Engineer: What surface of the target does this binder cover?

Analyst: A mostly helical face of ATP synthase subunit delta from Lactobacillaceae, with hydrophobic side chains bordered by polar and charged ones. All structures and outcomes here come from computation, not experiment.

Engineer: The target sequence is MKLDNETIVHRYGKALFELAEEMKIRNKFHSELQEYKKVLQNEPQLKVFMSSNQISPEAKLKIMEILKKDSSKLMTNLLDMLYDYGRITSLEGIIDEFDRLNDEFEKTVRASVITAIELDEERKQKLASSFANVVGAKKVIIDPIVDPGIIGGVILKSESYIYDGSIKTKIARIKRLLLK

The starting binder, a 63-residue minibinder and our first baseline, is MMTFAEAFKKFFEIAALLEKSPNDEELQEAYRKQEKILTDVGLEAIKNQFSEIRKKNGKHFFQ

The predicted pose of the binder on its target:
Amino acid sequence: MKLDNETIVHRYGKALFELAEEMKIRNKFHSELQEYKKVLQNEPQLKVFMSSNQISPEAKLKIMEILKKDSSKLMTNLLDMLYDYGRITSLEGIIDEFDRLNDEFEKTVRASVITAIELDEERKQKLASSFANVVGAKKVIIDPIVDPGIIGGVILKSESYIYDGSIKTKIARIKRLLLK
Amino acid sequence: MMTFAEAFKKFFEIAALLEKSPNDEELQEAYRKQEKILTDVGLEAIKNQFSEIRKKNGKHFFQ
């Protein structure tokens, strides 16, 4: 039977969130965790490496040294604990649970924003603020996606709300009107 | 250049052969060599990821 990963993720994520908030480093630690999440997503073989019984402890410790380099004390302690208990493969899930708790804490809405060209940081912030007002959220986190196929304008998607203000869609609406 | 995934494939192939012939000194040597290659490839991949991510966040890579 598989180890109960859902319980590990929930327990560790909650403990980390409460500790980071008590230490007044919640936002800084959240940013650090996102760096590790990106590494895990971009290097999926890392999980296989750390979980393989065929790979020596010496080799695994070399990887752990790089993971801990320039990390915060809390991140270092987390990595050491997960390694010692053989739970490194749960790290991404733990980060996701921390994110869930952080979003609830801040009443945060996550949205994908699709544009034809890359948005600068000023435009991202203005768009996030405008959308927050529209949906009644305290904060909106933008995931920018560039798709030249929309031609221009913006498409904004969240879990429960979609706004399509793209030029592609406006042209498609005009074509439908002209056909009848 | 060998990717992390390619190095893993070779490593597990050698490990499977060694499991069938555990006293084969040539396979033992190949296993140790391939584990080193796999580890080195993994180290570089992780270093490069952190360097790129932290550069975008305004952190600087030490040489």

Should Arg54→Val be considered a gain-of-binding variant?

Analyst: No, it is predicted to lose binding heavily. Arg54, on the binder's second helix, forms a salt bridge with target Glu35. Valine is short and uncharged, and the variant has no reliable docked arrangement.

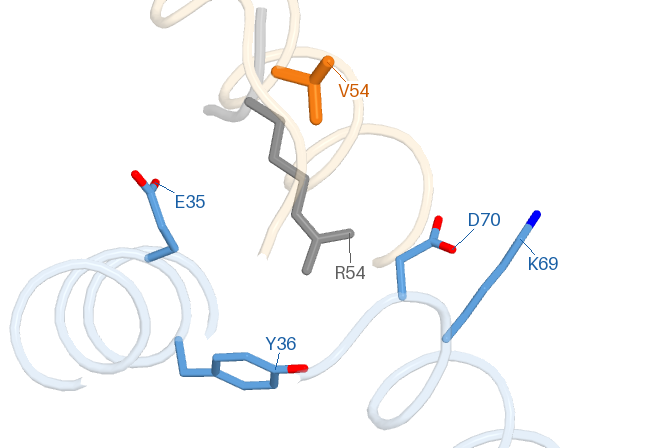
Arg54→Val near target Glu35 and Asp70, with the old side chain gray, the new one orange and target residues blue. The close-ups each come from a single predicted structure, whose polar contacts are dashed; the text follows the consensus of the predictions, so the two can differ.

Engineer: Say we engineered Phe11→Ile into the binder. Gain, loss, or no real change?

Analyst: A predicted loss. Phe11, on the first helix, rests against target Gln54 and Ile55. Isoleucine only grazes Ile55, suggesting that it lacks the ring's reach.

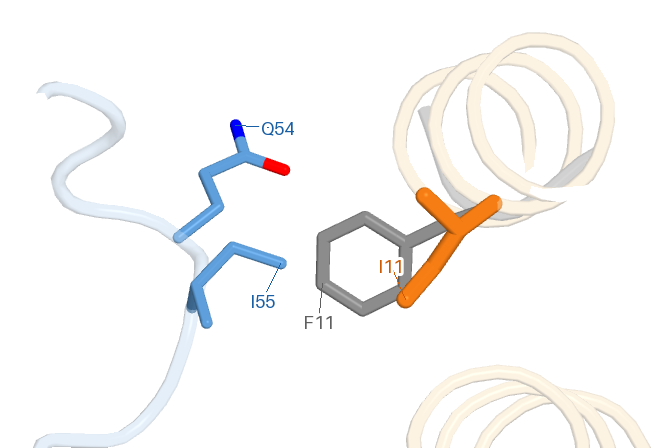
Phe11→Ile beside target Gln54 and Ile55.

Engineer: Is Arg54→Gln deleterious to binding?

Analyst: Yes, deleterious in the model, though less so than valine. Glutamine is polar but neutral, and the salt bridge to target Glu35 dwindles to a faint contact. The charge probably matters.

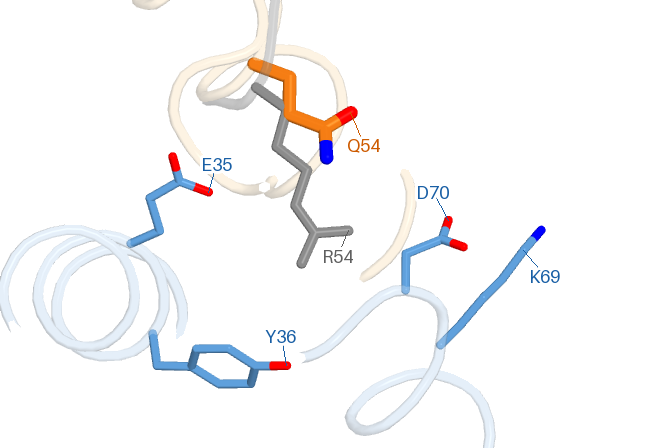
Arg54→Gln near target Glu35 and Asp70.

Engineer: Is the variant with Ala45→Ile and Phe62→Leu a stronger binder than the baseline?

Analyst: No, it is predicted to be weaker. Binder position 45, on the second helix, meets target Glu43 either way, and loop position 62 has no steady contact either way. The contacts don't explain the loss or show which mutation causes it.

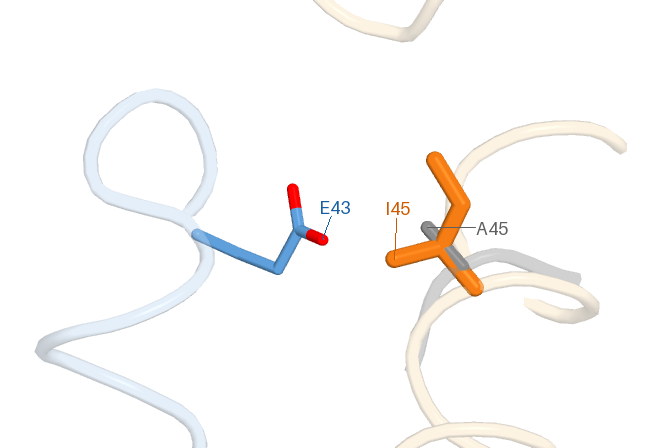
Ala45→Ile beside target Glu43.

Engineer: What do Phe11→Ser and Phe12→Tyr together do to affinity?

Analyst: They lower the predicted affinity. The small serine loses hold of target Gln54 and Ile55, while the tyrosine keeps target Val48 but loses Gln54. Thinner coverage of this patch may be the reason, though the mutations can't be judged separately.

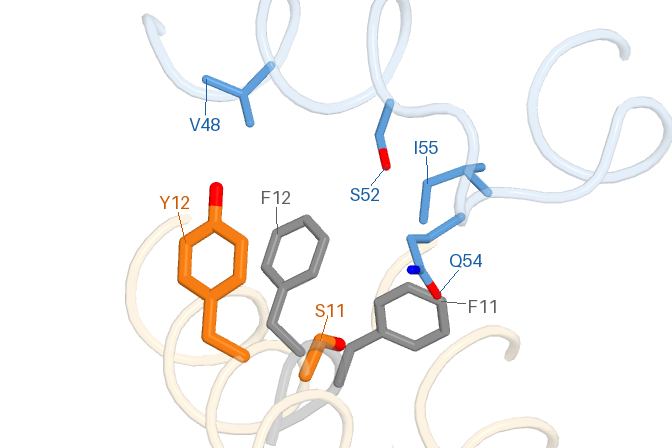
Phe11→Ser and Phe12→Tyr near target Val48, Gln54 and Ile55.

Engineer: What is the expected affinity change for Phe4→Val with Thr39→Tyr?

Analyst: A large predicted decrease, with no trustworthy complex. In the baseline, binder Phe4 covers target Gln45, Leu46 and Phe49, and binder Thr39 fits against target Ala59 and Lys62. Shrinking the first could leave a gap, and enlarging the second could cause crowding. Either or both may be responsible.

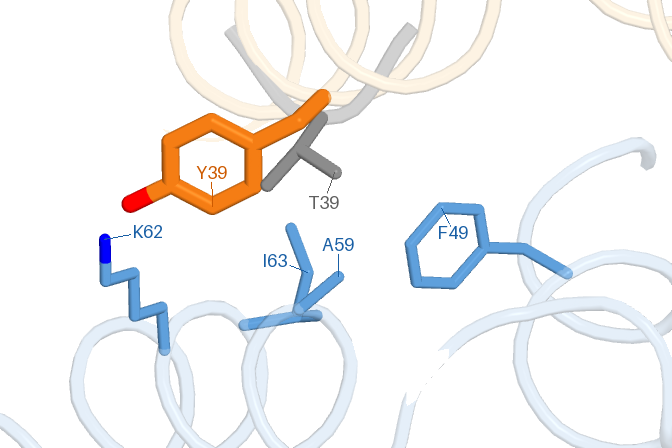
Thr39→Tyr near target Ala59, Lys62 and Ile63.

Engineer: Should Ala15→Thr with Ile53→Tyr be considered a gain-of-binding variant?

Analyst: Yes, it gains predicted binding and becomes the baseline. On the first helix, Ala15 hardly reaches target Gln54, whereas threonine sits against it and forms a hydrogen bond. On the second, Tyr53 keeps isoleucine's contacts with target Glu35 and Lys38 and trades Val39 for Gln34. Binder Arg54 also adds a salt bridge to target Asp70. Both new side chains carry hydroxyls that may suit these polar edges, but neither can take sole credit.

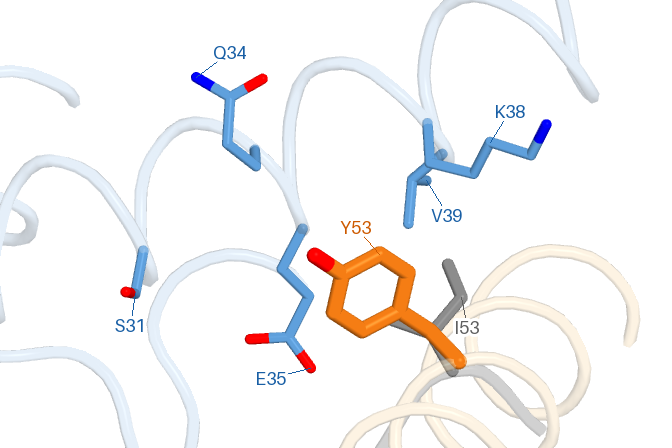
Ile53→Tyr beside target Gln34, Glu35 and Lys38.

Engineer: Suppose we put Leu43→Ala into that design. Gain, loss, or no real change?

Analyst: A predicted gain, so this is the new baseline. Leu43, on the second helix, contacts target Lys62, Ile63 and Ile66, and alanine keeps only Ile66. Binder Asp40 now forms a salt bridge with Lys62, so perhaps removing bulk lets the neighbours settle better.

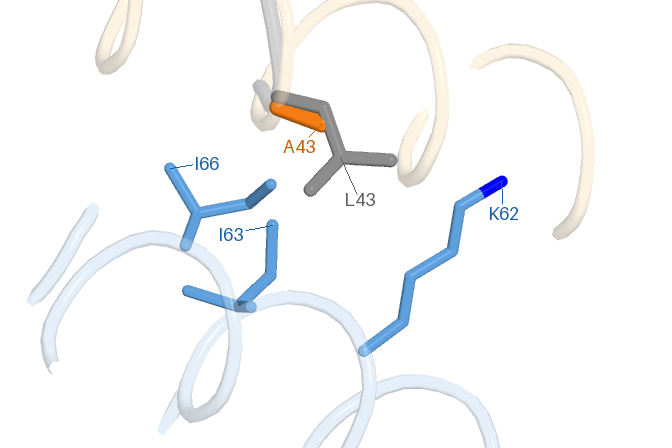
Leu43→Ala near target Lys62, Ile63 and Ile66.

Engineer: Is Glu35→Ala with Phe50→Ser deleterious to binding?

Analyst: Yes, severely so in the prediction, which finds no dependable binding position. The binder's Glu35 hydrogen-bonds to the side chain and backbone of target Ser56. Its Phe50 nestles among target Glu35, Tyr36, Val39 and Leu67. The design strips both a polar and a hydrophobic anchor from the second helix, so their shares are unknown.

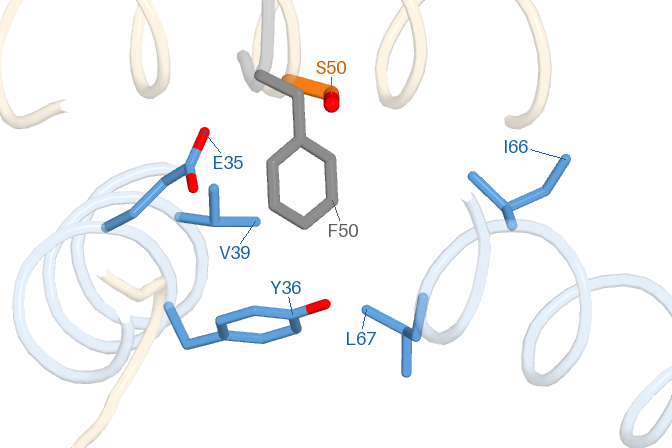
Phe50→Ser laid onto the earlier design's pose, near target Tyr36, Val39 and Leu67.

Engineer: Is the Leu38→Ile variant a stronger binder than the baseline?

Analyst: No, weaker, as modelled. Both side chains reach target Phe49 from the second helix, but binder Phe8 loses contact with target Ile55. Isoleucine branches closer to the backbone, which may disturb the local fit.

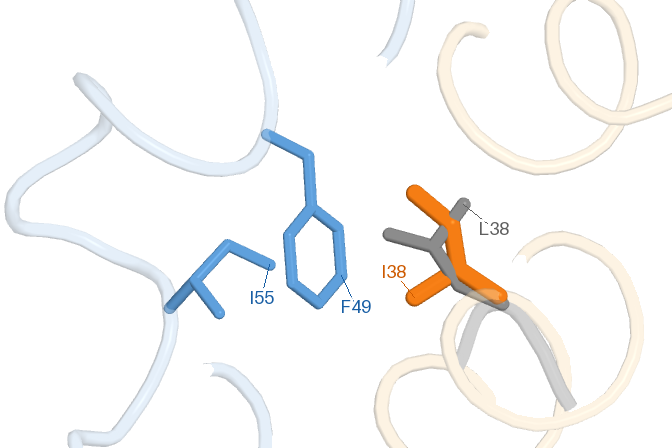
Leu38→Ile beside target Phe49 and Ile55.

Engineer: What does Phe50→Tyr do to affinity?

Analyst: It lowers the computed affinity. Tyrosine keeps target Val39 and hydrogen-bonds to the backbone of target Ile66, but gives up Glu35, Tyr36 and Leu67. Nearby contacts rearrange, and binder Arg54 loses its bridge to target Asp70. The hydroxyl seems to shift the ring out of its hydrophobic seat.

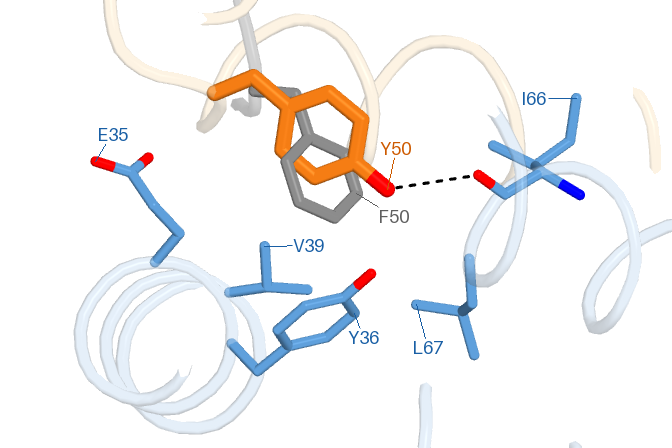
Phe50→Tyr near target Tyr36, Val39, Ile66 and Leu67.

Engineer: What is the expected affinity change for Ser21→Asn?

Analyst: None to speak of is predicted, and the baseline stays. Neither residue at this binder loop position steadily touches the target. The bridge from binder Asp40 to target Lys62 disappears, suggesting that it contributes little.

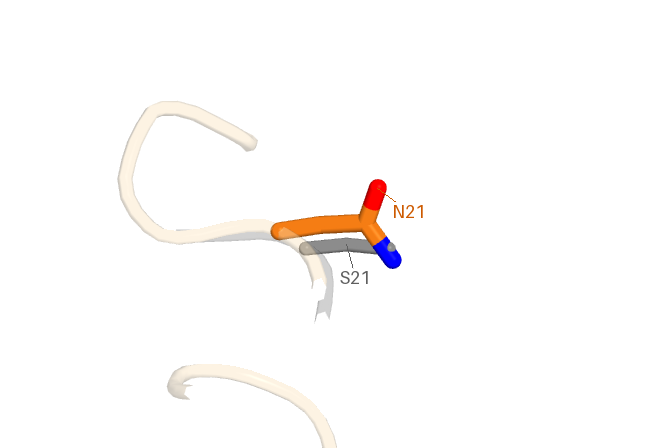
Ser21→Asn, with no target residue close enough to draw.

Engineer: Should Leu38→Ile with Gln63→Met be considered a gain-of-binding variant?

Analyst: No, it loses predicted binding. Ile38 again meets target Phe49 while binder Phe8 parts from target Ile55. At the binder's tail, methionine drops glutamine's marginal contact with target Asp70. Leu38→Ile is unfavorable alone, so it may account for the loss.

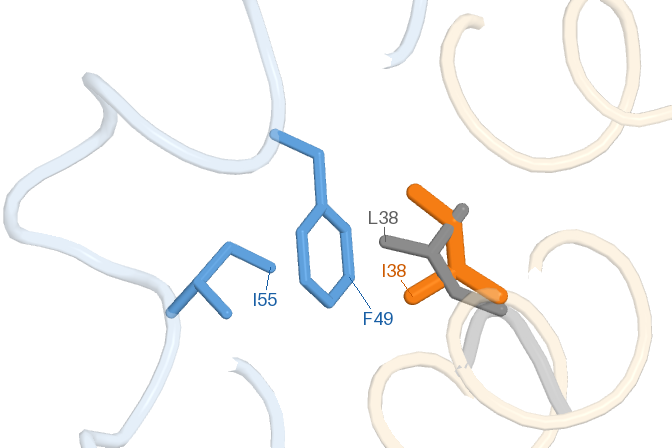
Leu38→Ile next to target Phe49 and Ile55.

Engineer: Say we engineered Phe8→Leu into the binder. Gain, loss, or no real change?

Analyst: A gain in the prediction, and it is carried forward as the baseline. Leucine, on the first helix, keeps target Gln45 and Val48 but releases Phe49 and Ile55, while binder Phe12 picks up target Ser52. A smaller hydrophobic side chain may let the helix seat better, though the contacts alone don't explain the gain. It also suggests that the lost Ile55 contact isn't what makes Leu38→Ile unfavorable.

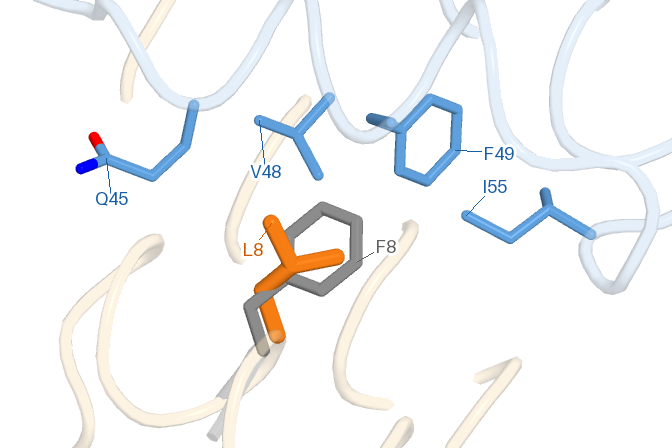
Phe8→Leu near target Gln45, Val48, Phe49 and Ile55.

Engineer: Is Phe12→Met with Leu38→Glu deleterious to binding?

Analyst: Yes, it is predicted to be strongly deleterious. Methionine only brushes target Val48 and Ser52, where the ring sits firmly. Glutamate still meets target Phe49, but puts a negative charge against a hydrophobic ring. Either could be costly, and new contacts from binder Leu8 and Phe61 don't compensate.

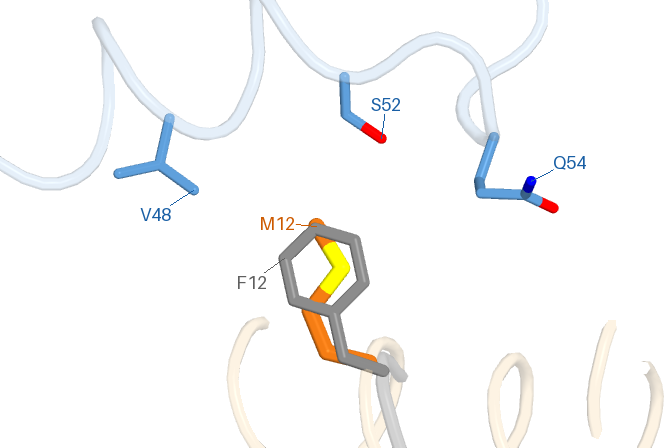
Phe12→Met near target Val48 and Ser52.

Engineer: Is the Ala5→Pro variant a stronger binder than the baseline?

Analyst: No, it is computed to be about equivalent and isn't kept. Both residues touch target Gln45. The position lies near the start of the first helix, where proline is often tolerated.

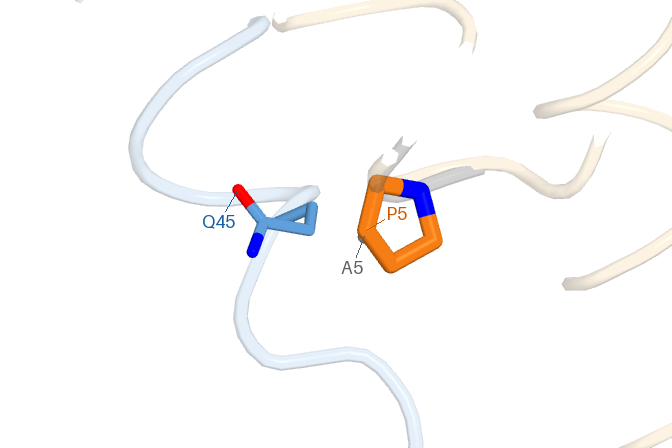
Ala5→Pro beside target Gln45.

Engineer: What does Arg54→Lys do to affinity?

Analyst: Nothing meaningful; predicted affinity holds steady, and arginine stays. Arginine bridges target Glu35 and Asp70, while lysine keeps only Asp70. Given the losses with valine and glutamine in the starting design, a positive charge seems to matter more than the particular partner.

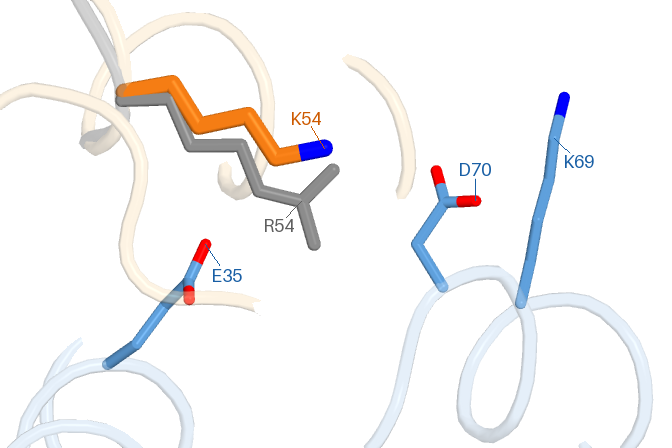
Arg54→Lys near target Glu35 and Asp70.

Engineer: Which design is best overall?

Analyst: The one carrying Phe8→Leu, Ala15→Thr, Leu43→Ala and Ile53→Tyr. It is predicted to bind far better than the start, with a confidently modelled interface.

Its sequence is MMTFAEALKKFFEITALLEKSPNDEELQEAYRKQEKILTDVGAEAIKNQFSEYRKKNGKHFFQ

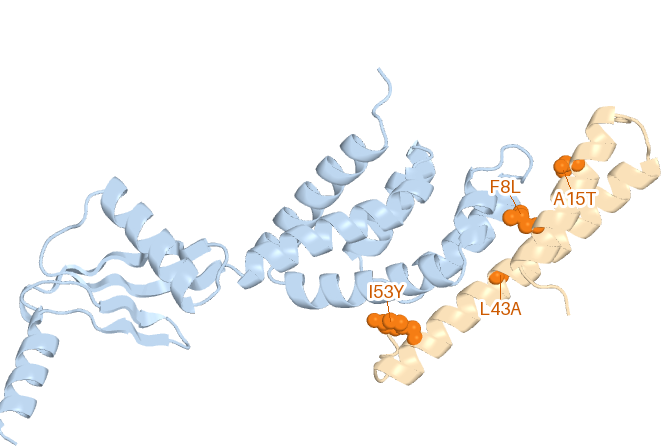
The final complex, with the target pale blue, the binder pale orange and side chains that differ from the start as orange spheres.

Engineer: So what does this target want from a binder?

Analyst: The predictions favor hydrophobic contact through the middle. Binder Phe4 and Leu38 cover target Phe49, Phe11 and Phe12 cover the stretch from target Val48 to Ile55, and Phe50 sits among target Tyr36, Val39 and Leu67. Binder Ile46, never varied, meets target Leu46, Ile63 and Ile66. More bulk isn't always preferred: leucine does better at binder position 8, and alanine at 43.

Around the edges, they favor a positive side chain at binder position 54, facing target Glu35 and Asp70, and the pair of Thr15 and Tyr53, facing target Gln54 and Lys38 respectively. The modelled interface also retains hydrogen bonds from binder Glu35 to target Ser56, Tyr31 to target Gln54, and Gln49 to target Asn42 and Glu43.

They argue against a neutral residue at binder position 54, isoleucine at 11 or 38, and tyrosine at 50. On the evidence of paired mutations only, they also discourage shrinking Phe4 while enlarging Thr39, removing the binder's Glu35 and Phe50 together, and replacing Phe12 while putting a charge at 38.